How does an antibody hold on to a surface where aromatic rings, charged side chains and exposed backbone lie side by side? Covering the rings is generally favorable, but every polar group that loses its water needs a new partner. That is the problem at this site on a winged helix-turn-helix domain-containing protein from a Deltaproteobacteria bacterium.

Here is the target: MNLKRAILLEYRRVHDASPAAPYLHARDGLAARLGVAYEALAAHVKELEQGRFLHWKAQDLYKLSPRGLRVTADPTELEREFPEE

And here is the starting antibody Fv: VH: EVQLVQSGAEVKKPGSSVKVSCKASGGSPRSYADSWVRQAPGQGLEWMGVIISFLGSTNYAQKFQGRVTITADESTSTAYMELSSLRSEDTAVYYCARIDRDGDSNSAFDYWGQGTLVTVSS VL: NFMLTQPHSVSESPGKTVTISCTRSSGKIRPKRLQWYQQRPGSAPTTVIYDGSKRASGVPDRFSGSIDSSSNSASLTISGLKTEDEADYYCQSYDDQVNVSVFGGGTKLTVL

Folding the sequences together gives this model.
């Protein structure tokens, strides 16, 4: 499983469900949705923020950045940047 | 611009509780995080906790865990901080502070209330 | 858990340059989520610098922020000091381990 791909797709689902407030807590919300412990996600979330795919708001709360929105909207670009294993 | 207006000064006895309000006006109806920060006389700033008002989630500094409760009422654009079991060392100015920026500038407390003096004395 | 250590006070003459340091005790200092606030007597703090080096709206360009990775510290530099710059200055960052904000101890700037 490419965890970065899975993280971005979950944030895409949050964005599509609530465009006015497209935020999700990584420690509780994201971890629960993916069925993995936050400790397995923490480094990937930080790297996605560093790479400008996620924007931080406060605490562990993130949303997709404009780059994250473009990548998750384009199946070809998503496969190039974050291929399935 | 967002303006944060806090409730007035209070004098409390040890062992009691205080509830300070912080009403927001102006600005965009965007998602935000409201923190509470206190400052004892002649001392520095001390972060107490935060509420993510559109999710209702909270987090508190360990020092205040069990004594502080932060809530928000979206219908009135008001956040509240309640501190229980007051002691003399809780005498301080209490500020509400808001992170309201999106994009790359999203970690600073962009807006502060005027502060509320809480005096705890017997 | 980490601390942010600032000098207790600094002073300098009008027109000169002052630098206020903010040293992180453990873990690597990051430009992201590192802020500087100004607090004048009797007033609430206001943002001067965010994300290490970005000036808040309305802040003059004589205020600048920087990060020194080798000393694990941030600096607020104020050039062309004016008497109106006399205030307390706080650095602030975020502890990702426990999701809390951390303030430095504060620095009193006196302009003589």
């Amino acid at each position: 499983m490419n965890l970065k791909r899975a993280i971005l797709l979950e944030y895409r689902r949050v964005h599509d469900a609530s465009p006015a407030a497209p935020y999700l807590h990584a420690r509780d919300g994201l971890a629960a949705r993916l069925g993995v412990a936050y400790e397995a996600l923490a480094a990937h979330v930080k790297e996605l923020e560093q790479g400008r795919f996620l924007h931080w708001k406060a605490q562990d709360l993130y949303k997709l950045s404009p780059r994250g929105l473009r990548v998750t909207a384009d199946p070809t670009e998503l496969e190039r940047e974050f291929p399935e294993e | 611009e967002v303006q944060l207006v806090q409730s007035g000064a209070e004098v409390k006895k040890p062992g009691s509780s205080v509830k300070v309000s912080c009403k927001a006006s102006g600005g965009s109806p965007r998602s935000y995080a409201d923190s509470w920060v206190r400052q004892a006389p002649g001392q520095g700033l001390e972060w107490m906790g935060v509420i993510i008002s559109f999710l209702g989630s909270t987090n508190y500094a360990q020092k205040f865990q069990g004594r502080v409760t932060i809530t928000a009422d979206e219908s009135t654009s008001t956040a509240y901080m309640e501190l229980s079991s007051l002691r003399s060392e809780d005498t301080a100015v209490y500020y509400c502070a808001r992170i309201d920026r999106d994009g790359d500038s999203n970690s600073a407390f962009d807006y502060w209330g005027q502060g509320t003096l809480v005096t705890v004395s017997s | 858990n980490f601390m942010l250590t600032q000098p207790h006070s600094v002073s300098e003459s009008p027109g000169k340059t002052v630098t206020i340091s903010c040293t992180r005790s453990s873990g690597k200092i990051r430009p992201k989520r590192l802020q500087w606030y100004q607090q004048r007597p009797g007033s609430a703090p206001t943002t001067v610098i965010y994300d290490g080096s970005k000036r808040a709206s309305g802040v003059p360009d004589r205020f600048s922020g920087s990060i020194d990775s080798s000393s694990n510290s941030a600096s607020l530099t104020i050039s062309g000091l004016k008497t109106e710059d006399e205030a307390d200055y706080y650095c602030q960052s975020y502890d990702d381990q426990v999701n809390v904000s951390v303030f430095g101890g504060g620095t009193k700037l006196t302009v003589l």

Antibody residues are labeled heavy or light, and numbering runs sequentially along each chain. Every structure you will meet is a computational prediction, and every outcome is calculated from its interface, not measured. We compare each candidate with the working design, the best one so far.

We begin in CDR-L1 with light R33S, which ranks worse. The arginine forms a salt bridge with target E49 and lies against target W56. Serine has neither the charge nor the reach, and the model finds no reliable placement for this candidate. We keep the arginine.

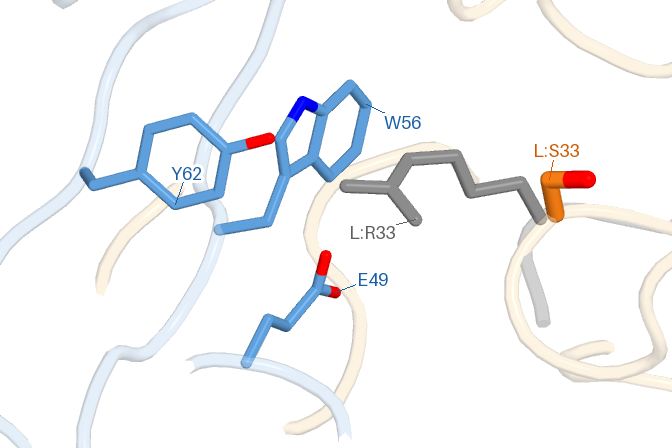
Light R33S is overlaid on the earlier pose near target E49, W56 and Y62, with the old side chain gray, the new one orange and target residues blue. The close-ups each come from a single predicted structure, whose polar contacts are dashed; the description keeps to bonds found in a majority of the models.

Heavy S31N, in CDR-H1, gives a predicted gain. Like serine, asparagine touches target Y23 and makes a backbone hydrogen bond to target K57. Its longer side chain also hydrogen-bonds to the backbone of target A20, which may explain the benefit. Elsewhere, light D96 picks up a backbone hydrogen bond to target R27. This swap enters the working design.

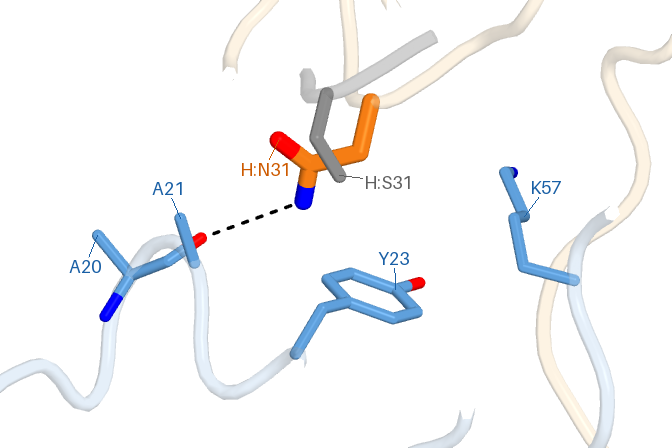
Heavy S31N is shown with target A20, A21, Y23 and K57.

In CDR-H3, heavy S107Q comes out far behind in the prediction. The serine rests against target W56, and with glutamine there is no trustworthy pose to inspect. Perhaps the longer side chain lacks room beside that ring. The working design stays as it is.

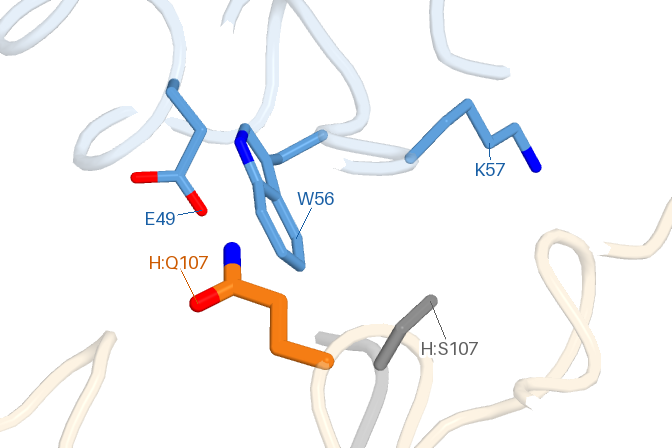
Heavy S107Q appears beside target E49, W56 and K57.

At the same position, take heavy S107G: computed binding goes up. In place of serine's contact with target W56, glycine makes a backbone-to-backbone hydrogen bond with target K57. Heavy G103 and S105 gain backbone hydrogen bonds to that lysine too, suggesting that removing the side chain lets the loop settle against the target strand. There is a price, as heavy N31 lets go of target Y23 and K57, and heavy L55 of target L61. We carry the glycine forward.

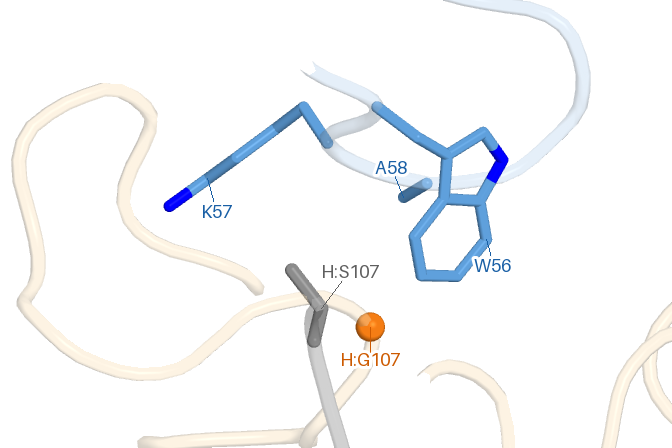
Heavy S107G is drawn with target W56, K57 and A58.

Light N99H, in CDR-L3, brings a large predicted loss. The asparagine sits against target Q59 and D60, hydrogen-bonding to both the backbone and the side chain of the aspartate. A bulkier ring may not fit that polar arrangement, though the histidine complex is too uncertain to tell us. Asparagine stays.

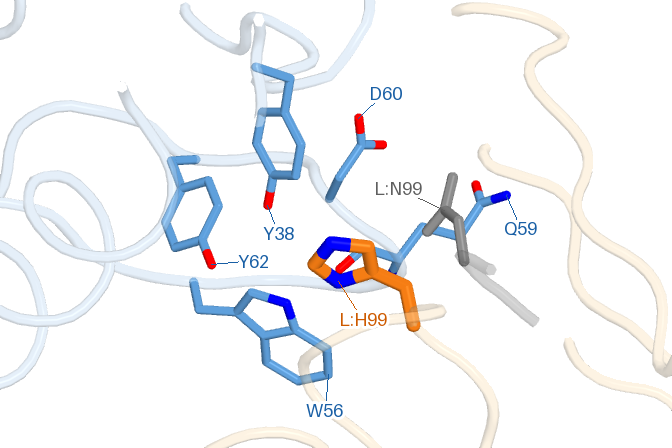
Light N99H is shown among target Y38, W56, Q59, D60 and Y62.

Back in CDR-L1, light R33M ranks far worse. Methionine is long and flexible like arginine, but it cannot form the salt bridge to target E49 and has no flat group to offer target W56. With no dependable pose, we can only infer that length alone is insufficient. We set this candidate aside.

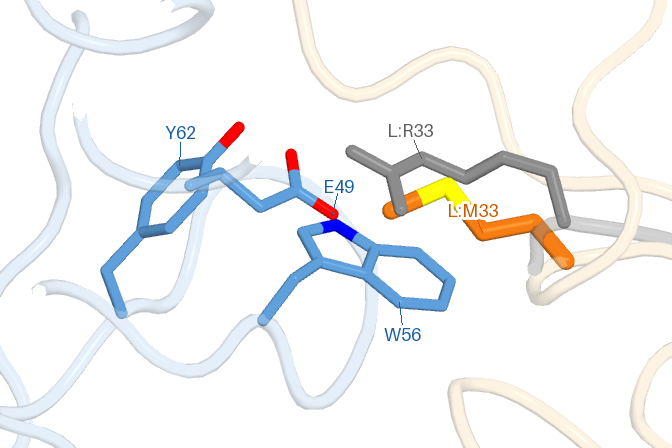
Light R33M is superimposed on the earlier pose, with target E49, W56 and Y62.

With heavy R101L, in CDR-H3, computed binding goes up sharply. Leucine preserves the backbone hydrogen bonds to target Y23 and K57, and extends the packing from target Y23 alone to K57 and L61 as well. A compact hydrocarbon plausibly suits this patch better than a positive charge next to a lysine. Heavy N31 now meets target A21 and Y23, and heavy L55 returns to target L61, while heavy S105 loses its bond to target K57. Leucine joins the working design.

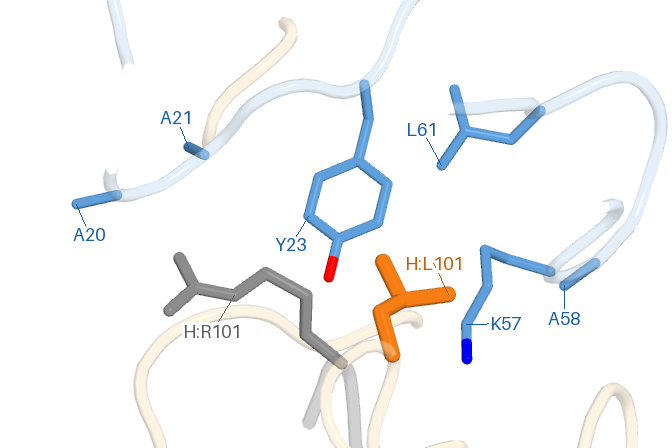
Heavy R101L appears with target A20, A21, Y23, K57, A58 and L61.

Nearby, heavy I99L leaves the prediction essentially level. Both isomers lean on target A58, so this contact seems indifferent to where the side chain branches. We keep isoleucine.

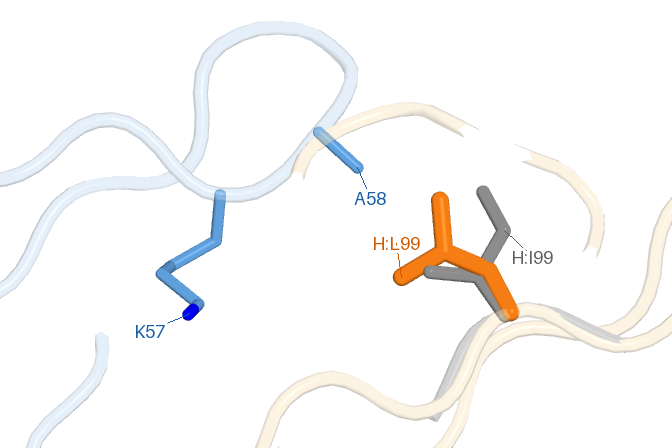
Heavy I99L is drawn beside target K57 and A58.

Light N99D ranks about the same as the working design. Aspartate retains the packing against target Q59 and D60 and the backbone hydrogen bond to target Q59. It gains a salt bridge with target R27, but trades the hydrogen bonds to target D60 for a close approach of like charges, and heavy I99 slips off target A58. These effects may cancel, and the swap is not kept.

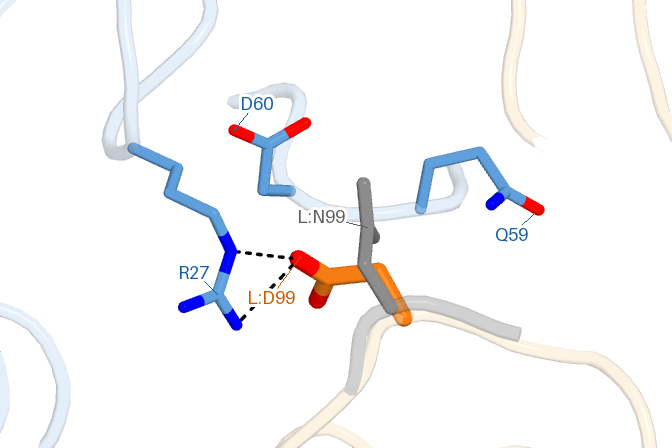
Light N99D is shown with target R27, Q59 and D60.

For light K32S, in CDR-L1, the predicted effect is neutral. Lysine only grazes target W56, and serine only brushes target E49 and W56, so there is apparently little to lose or gain. Lysine remains.

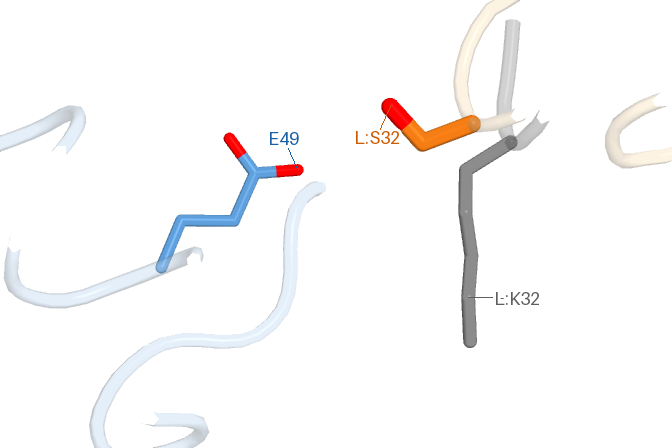
Light K32S appears near target E49.

Computed binding holds steady with light D96S, in CDR-L3. Either residue hydrogen-bonds to target R27 through its own backbone, which probably explains why the side chain matters so little. We stay with aspartate.

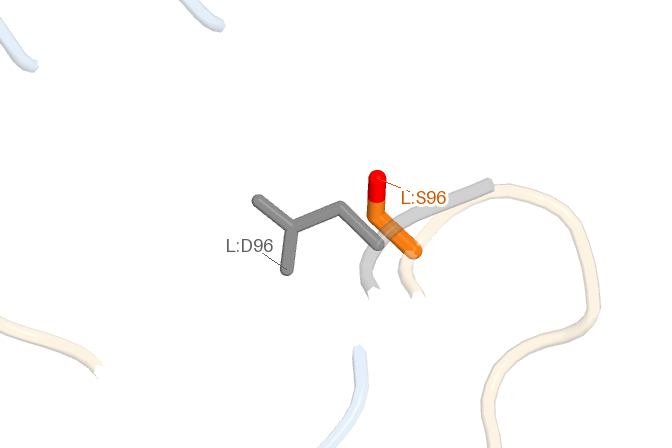
Light D96S is shown with no target residue close enough to draw.

Over in CDR-H2, heavy I52S comes out behind in the prediction. Isoleucine lies against target L61, whereas serine hydrogen-bonds to target H25. Meanwhile heavy S57 loses its own bond to that histidine, and heavy L55 leaves target L61. Farther off, CDR-H3 gains hydrogen bonds, but light N99 loses its backbone bond to target Q59 and light R30 nears the like charge of target K46. The new bonds apparently do not repay these costs, including the lost hydrophobic cover. Isoleucine stays.

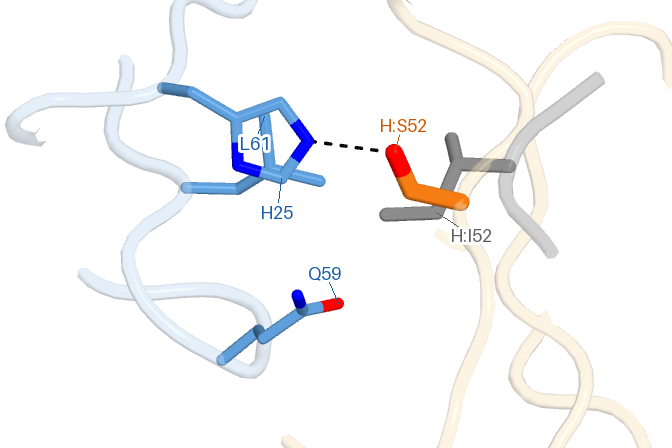
Heavy I52S is drawn with target H25, Q59 and L61.

Heavy D102E, in CDR-H3, makes no clear difference to the ranking. Aspartate hydrogen-bonds to target Y23, while the longer glutamate merely skims target A20 and Y23. That bond therefore looks dispensable, though we leave the aspartate in place.

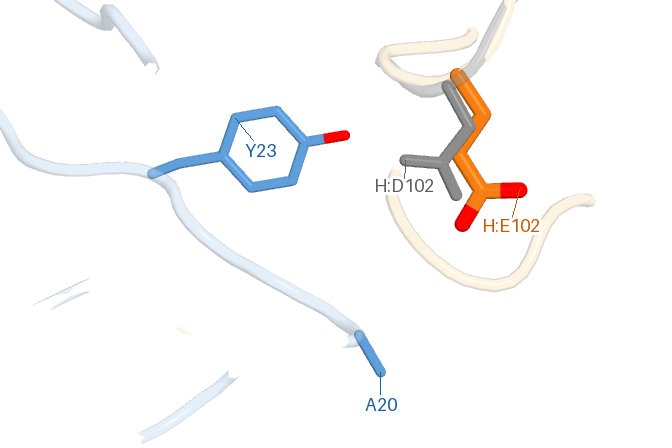
Heavy D102E appears beside target A20 and Y23.

Now consider light R33Y, which roughly ties in the prediction. Tyrosine keeps the contact with target W56 but gives up the salt bridge to target E49, and light K32 takes that bridge over. Light N99 also loses a hydrogen bond to target D60, and light R30 approaches target K46. A flat side chain, helped by a neighboring charge, may supply what serine and methionine could not, although those were tested in earlier designs. We retain arginine.

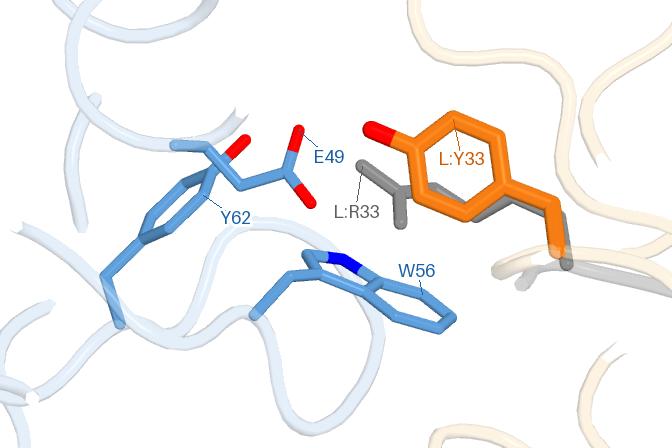
Light R33Y is shown with target E49, W56 and Y62.

The predicted effect of heavy G107Y is strongly negative. Tyrosine keeps glycine's backbone bond with target K57, adds packing against target W56, A58 and Q59, and hydrogen-bonds to that glutamine. But look at its neighbors: heavy I99 comes off target A58, heavy L101 stops packing against target Y23, and heavy N106 loses its hydrogen bond to target K57. The ring seems to win its contacts at the expense of the surrounding loop. Glycine stays.

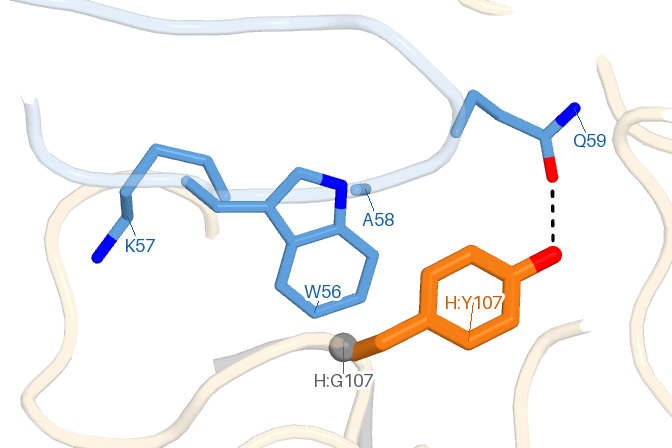
Heavy G107Y is drawn among target W56, K57, A58 and Q59.

The best design overall thus carries heavy S31N, S107G and R101L, with the light chain unchanged. It ranks far better than the start, and its interface is predicted with confidence.

Here is its sequence: VH: EVQLVQSGAEVKKPGSSVKVSCKASGGSPRNYADSWVRQAPGQGLEWMGVIISFLGSTNYAQKFQGRVTITADESTSTAYMELSSLRSEDTAVYYCARIDLDGDSNGAFDYWGQGTLVTVSS VL: NFMLTQPHSVSESPGKTVTISCTRSSGKIRPKRLQWYQQRPGSAPTTVIYDGSKRASGVPDRFSGSIDSSSNSASLTISGLKTEDEADYYCQSYDDQVNVSVFGGGTKLTVL

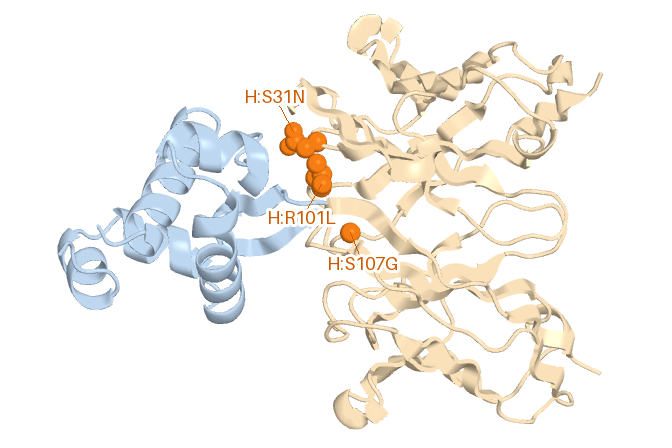
The whole final complex shows the target in pale blue and the binder in pale orange, with side chains that differ from the start as orange spheres.

So what does this target want? The predictions favor a CDR-H3 whose backbone can hydrogen-bond to target K57, with glycine at heavy 107 and a hydrophobic leucine at heavy 101 against target Y23, K57 and L61. They favor further nonpolar cover for target L61 from heavy 52, and an amide at heavy 31 that reaches the backbone of target A20. At light 33 they prefer a flat group, from arginine or tyrosine, against target W56, with a positive charge there or nearby for target E49. At light 99 they prefer a compact polar residue, asparagine or aspartate.

The swaps tried at heavy 99 and 102 and at light 32 and 96 are tolerated. What the predictions tell us to avoid is bulk at heavy 107, a small polar residue at heavy 52, histidine at light 99, and serine or methionine at light 33.